The starting design is an 89-residue minibinder that lays two helices against a helix of its target, cyclic pyranopterin monophosphate synthase. All structures and changes in binding here are computed, not measured in a laboratory.

Target sequence: MVDVSGKPATQRRALAEGLVTMNAAAFAAVQDSSKGSGKGNVLSTAELAGVMAAKRTAELIPLCHPLPLTQVNVRLEPEPEWNRVRVRASVSALAPTGVEMEALTAVSAAALTVYDMCKALDRAIRIGGIRLLEKSGGRSGDYRADNDAGPAGEIA

Starting binder: GMSVREKIFRAGLKFFNTLDSGTPGEQEVIDLLLELKSANKKEQKKIIKKMLKLLKKSGIISEEQKEVDEKLKEILKDDFGDDDFDDDD

The predicted pose of the binder on its target:
Amino acid sequence: MVDVSGKPATQRRALAEGLVTMNAAAFAAVQDSSKGSGKGNVLSTAELAGVMAAKRTAELIPLCHPLPLTQVNVRLEPEPEWNRVRVRASVSALAPTGVEMEALTAVSAAALTVYDMCKALDRAIRIGGIRLLEKSGGRSGDYRADNDAGPAGEIA
Amino acid sequence: GMSVREKIFRAGLKFFNTLDSGTPGEQEVIDLLLELKSANKKEQKKIIKKMLKLLKKSGIISEEQKEVDEKLKEILKDDFGDDDFDDDD
């Protein structure tokens, strides 16, 4: 348990992202589910899962305190060129510690939900590229990742 | 445009965001949002009414909760007719 009793609450923000890559059939199903009135919208279900996870991060990450989040936005954007879904989570709080774990946990849960809903169509779905893009507030200063193109970047 | 289901989902998610973790109504809002995924028009109407009831029980304390209340009532009127007053059961 981290002791924060002597620290002032300040405005904290964090943005994280991740990628869910799949075959063409699964990707088509993600897009179709977002348009139709049929069974289950993959993207909105994953969005809900991400918001739930952000709020429950202290239950999953043992050294995190429960924090009073003021804003949780989870956005899932299909990228047809790569048959993948880009997940981004933005979290805000007035808190004595940062919210980067809440943002990362939100991305992770949303990505797992996409996996779960599409796994019947693709057993080889890949979740990757989970990383912090930005954070602000707090004593350690602001952070911004140097490249939004994704975590894979230049491999060689 | 947004479908009626998506409008309800956006309002309900905003409501969920306003609730503190562990609040009694929090799980009920989650359950309604999950139910919404496969809800037909009649069921969508009932989901809106249940959300409005939960908002009343919570006391509509924040500006965000007032916005949710207004939006859900607007959806009932615009997309389901004027049935706010049909809840006699």

The binder's first helix sets F9, L13 and F16 along a largely hydrophobic strip formed around target L48, V51 and M52, and its second adds I30, L33 and L34. At the margins, binder R10 forms a salt bridge with target E47, and the binder's backbone hydrogen-bonds to target K55.

The L13A candidate is predicted to bind far worse than the start. The leucine rests against target E47, L48 and V51, whereas with alanine the binder cannot be placed reliably. A methyl group is probably too small to cover this surface.

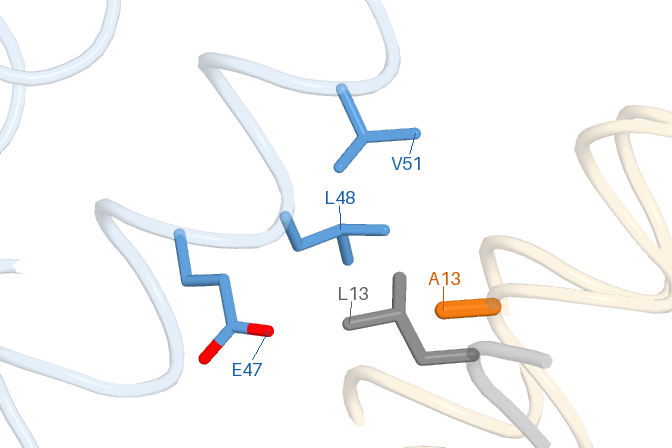
L13A beside target E47, L48 and V51, with the old side chain gray, the new one orange and target residues blue. In every panel, a dashed line is a polar contact in that particular model; the discussion ignores those that don't recur across predictions.

The binder with K37Q is a far stronger predicted hit and becomes the best design so far. The second-helix lysine lies against target G40 and hydrogen-bonds to target T45, while glutamine only grazes that region. These lighter contacts do not explain the gain, though shedding a positive charge may help.

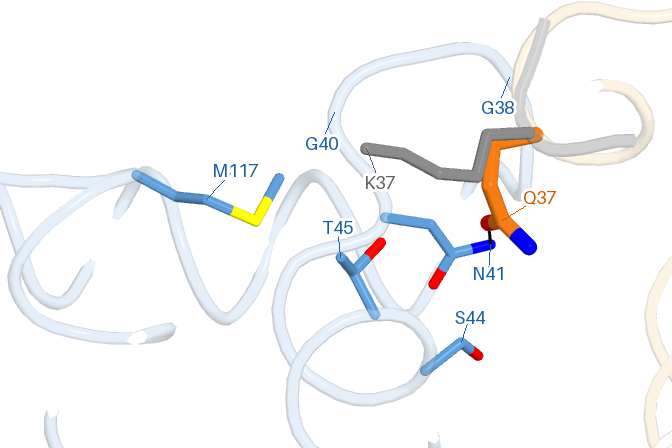
K37Q near target G38, G40, N41, S44 and T45.

Relative to the best design so far, F16W makes the modelled interaction much weaker. Tryptophan retains the contacts with target V51, M52 and K55 but loses target L48, which binder F9 now touches. The larger ring may sit less well across the strip.

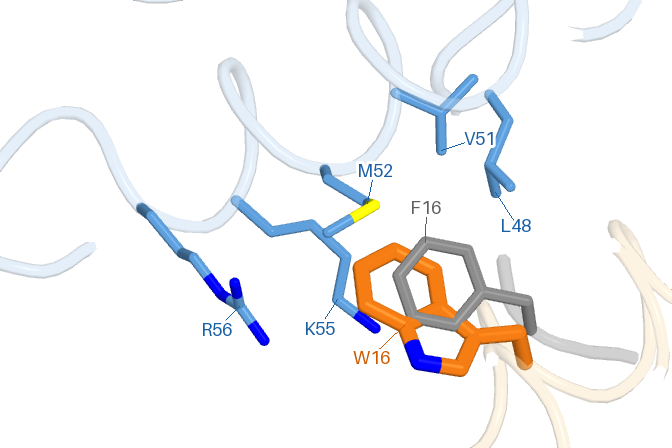
F16W with target L48, V51, M52 and K55.

For F9V, the prediction is much worse binding. Phenylalanine leans on target S44, and with valine no dependable arrangement emerges. The short, branched side chain may lack reach, and it is also less suited to a helix.

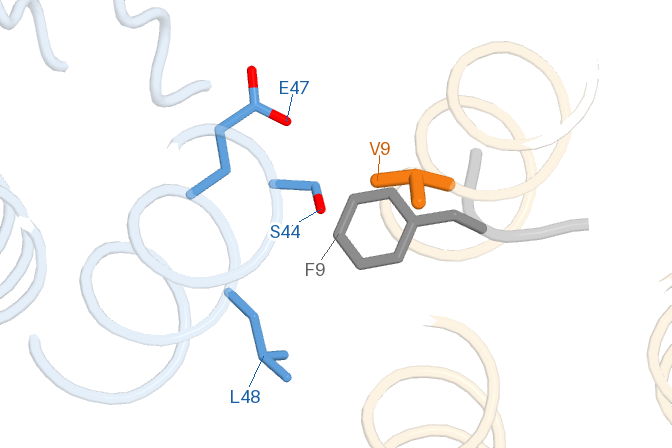
F9V beside target S44, E47 and L48.

The computed interface of L13I+I30M is worse than that of the best design so far. Binder I13 keeps target L48 but gives up E47 and V51, while position 30 leaves target M52 and merely brushes L48. Either loss could matter, and a new salt bridge from binder E26 to target K55 does not compensate.

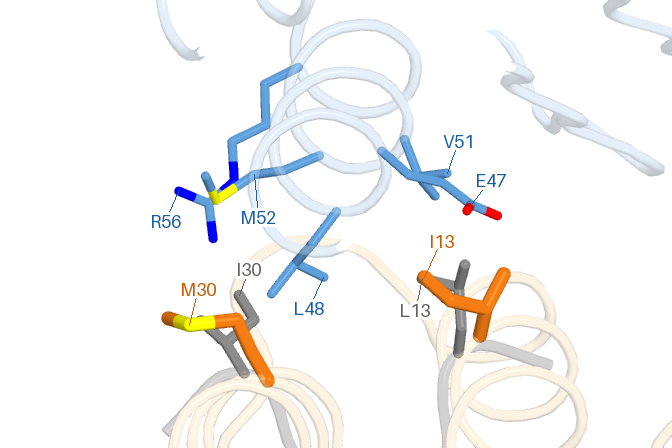
L13I+I30M with target E47, L48, V51 and M52.

F9L+R10Q seems to diminish predicted affinity sharply. Leucine still meets target S44, but the salt bridge to target E47 becomes a hydrogen bond, and binder F16 slips off target L48. Losing the ring, the charge or both may be responsible.

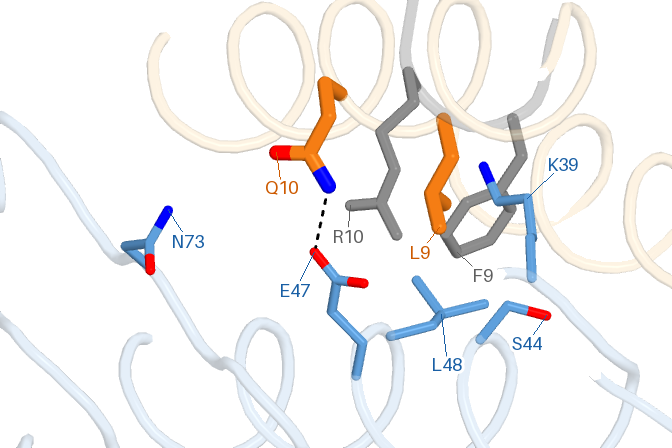
F9L+R10Q near target S44, E47 and L48.

The F9I+S21Q candidate is expected to bind far worse. Isoleucine stays against target S44, and the glutamine, in the loop between the binder's helices, gains a hydrogen bond to target E59. However, binder L13 loses target V51, suggesting that added polar contacts do not repay disturbed central packing.

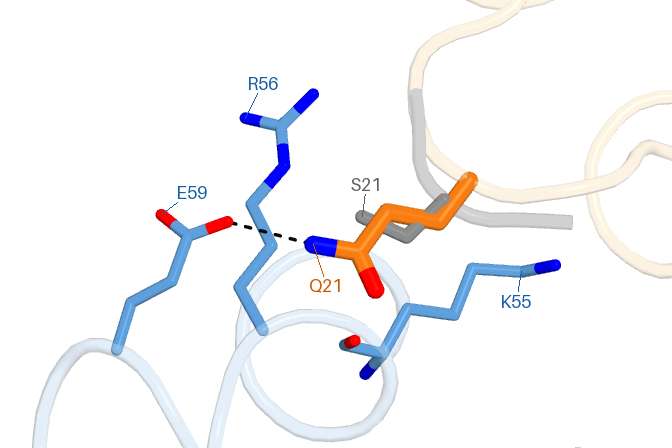
S21Q beside target K55, R56 and E59.

The binder with F9I+Q37D is a far weaker predicted hit than the best design so far. Both original residues lie by target S44, but the altered complex is too uncertain for contacts to be assigned. The missing ring and the new negative charge cannot be judged separately.

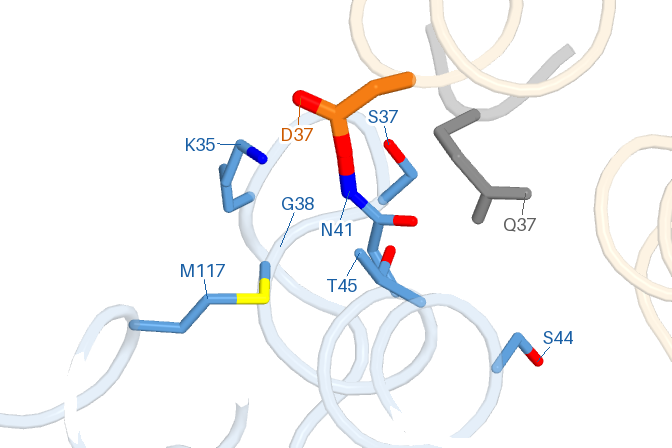
Q37D near target G38, N41, S44 and T45.

Compared with the best design so far, R5F+L13M makes the predicted interaction stronger, and both substitutions are carried forward with K37Q. Position 5, early in the first helix, shifts its contact from target S37 to S44. Methionine covers target E47, L48 and V51 as leucine does, perhaps fitting more closely because it is flexible.

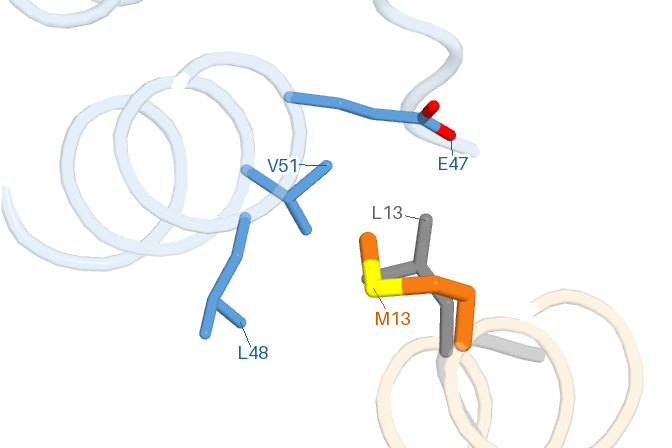
L13M against target E47, L48 and V51.

For F5Y+L34F, much worse binding is expected. Tyrosine replaces packing against target S44 with a hydrogen bond, while binder Q37 loses its own bond to that serine, possibly through competition. Binder F34 reaches target M52 as well as L48, although its bulk could also be a liability.

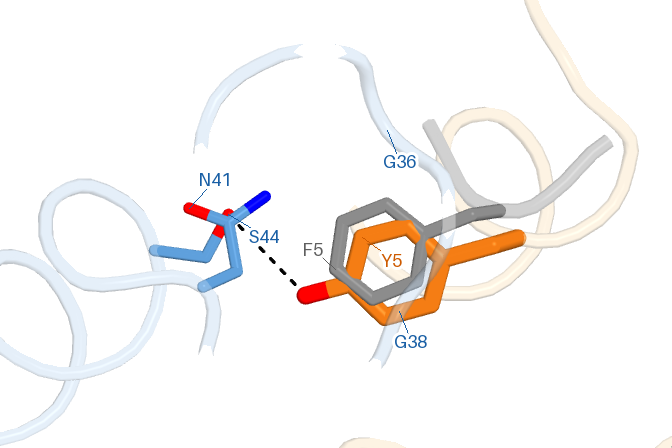
F5Y near target G36, G38, N41 and S44.

The computed interface of E6D+F9W is about equal to that of the best design so far, and the pair is not kept. Neither acid at binder position 6 holds a steady contact. Tryptophan lies against target S44 and L48 and hydrogen-bonds to target E47, suggesting that position 9 accepts another aromatic ring.

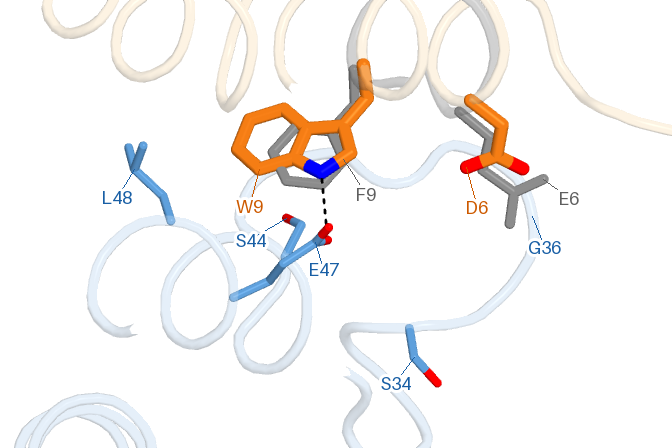
E6D+F9W with target S44, E47 and L48.

F9H+S21V seems to enhance predicted affinity, giving a new best design so far. Histidine keeps target S44 and turns packing against target E47 into a hydrogen bond, while valine extends the loop's contact from target K55 to R56 as well. Either may contribute, though the tryptophan candidate also bonds to target E47 without a net gain.

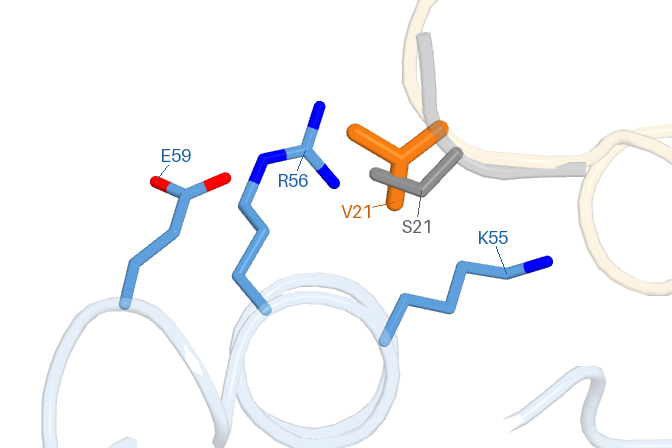
S21V beside target K55, R56 and E59.

The M13F+V21L candidate is predicted to bind far worse. Methionine sits over target E47, L48 and V51, and valine against target K55 and R56, but their replacements yield no trustworthy complex. A rigid ring may crowd the centre, although the loop substitution could share the blame.

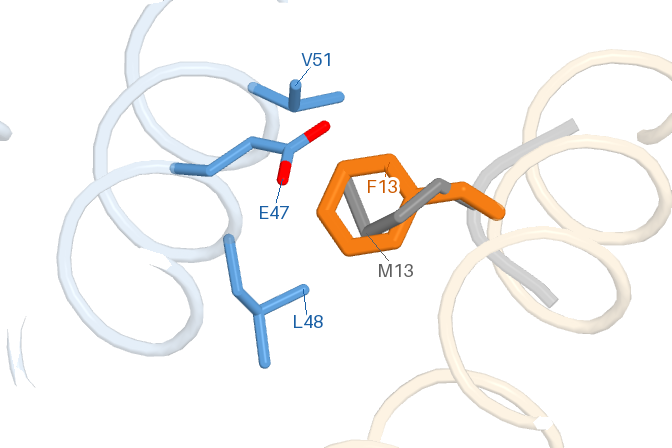
M13F with target E47, L48 and V51.

The binder with F16N+L19F is a much weaker modelled hit. Asparagine hydrogen-bonds to target K55 but abandons the packing on target L48, V51 and M52. Binder N17 and loop position 19 also lose their backbone bonds to target K55, so both hydrophobic and polar losses probably count.

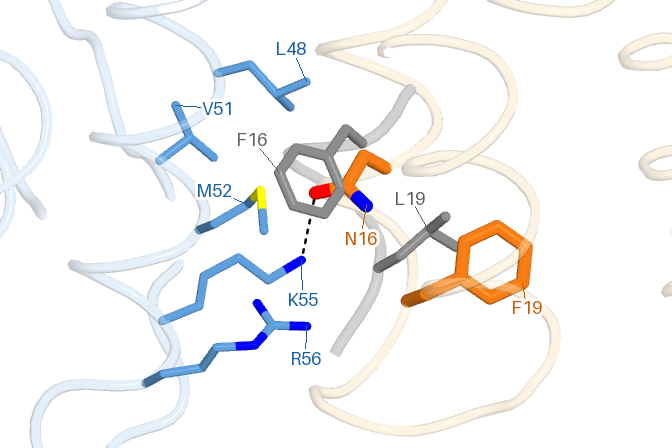
F16N+L19F near target L48, V51, M52 and K55.

Relative to the best design so far, M13L makes the predicted interaction weaker. The restored leucine touches target E47 and L48 but misses V51, and binder N17 loses its backbone bond to target K55. This lone reversion shows that methionine is favored in its own right in this setting.

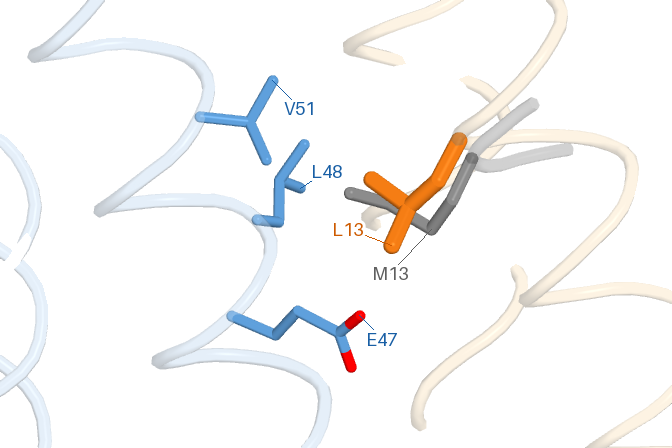
M13L against target E47, L48 and V51.

For N17F+L34V, the prediction is little change, and neither substitution is adopted. At the end of the first helix, phenylalanine trades hydrogen bonds to target K55 and V72 for broader packing along target L69 to V72. The shorter valine nearly loses target L48. The effects may cancel, or both may be small.

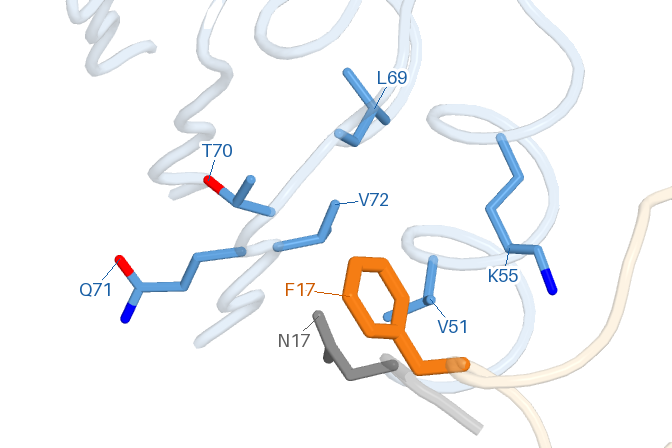
N17F beside target K55, L69, T70, Q71 and V72.

The best design overall is R5F+F9H+L13M+S21V+K37Q, which has a confidently modelled interface and is predicted to bind far better than the start.

Final binder: GMSVFEKIHRAGMKFFNTLDVGTPGEQEVIDLLLELQSANKKEQKKIIKKMLKLLKKSGIISEEQKEVDEKLKEILKDDFGDDDFDDDD

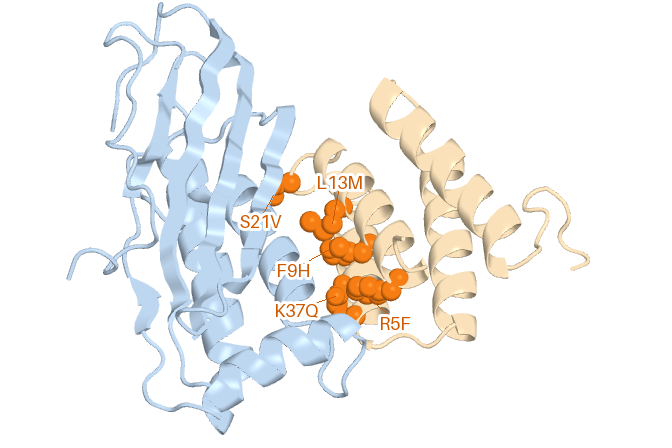
The whole final complex, with the target pale blue, the binder pale orange and side chains that differ from the start as orange spheres.

The predictions favor a binder that covers target L48, V51 and M52 with closely sized hydrophobic side chains: methionine at binder position 13 and phenylalanine at 16, supported by I30, L33 and L34. Around target S44 and E47, they favor glutamine at binder position 37 and an aromatic ring at 9, with F5 and the R10 salt bridge alongside in the best design. Toward target K55 and R56, that design offers backbone hydrogen bonds and a compact valine at 21, although binder F5, H9 and V21 are never tested alone.

The clearest things to avoid are alanine at binder position 13, tryptophan at 16 and valine at 9. Paired substitutions also caution against other aliphatic residues at 9, a ring at 13, and hydrogen bonds gained at the expense of the hydrophobic centre.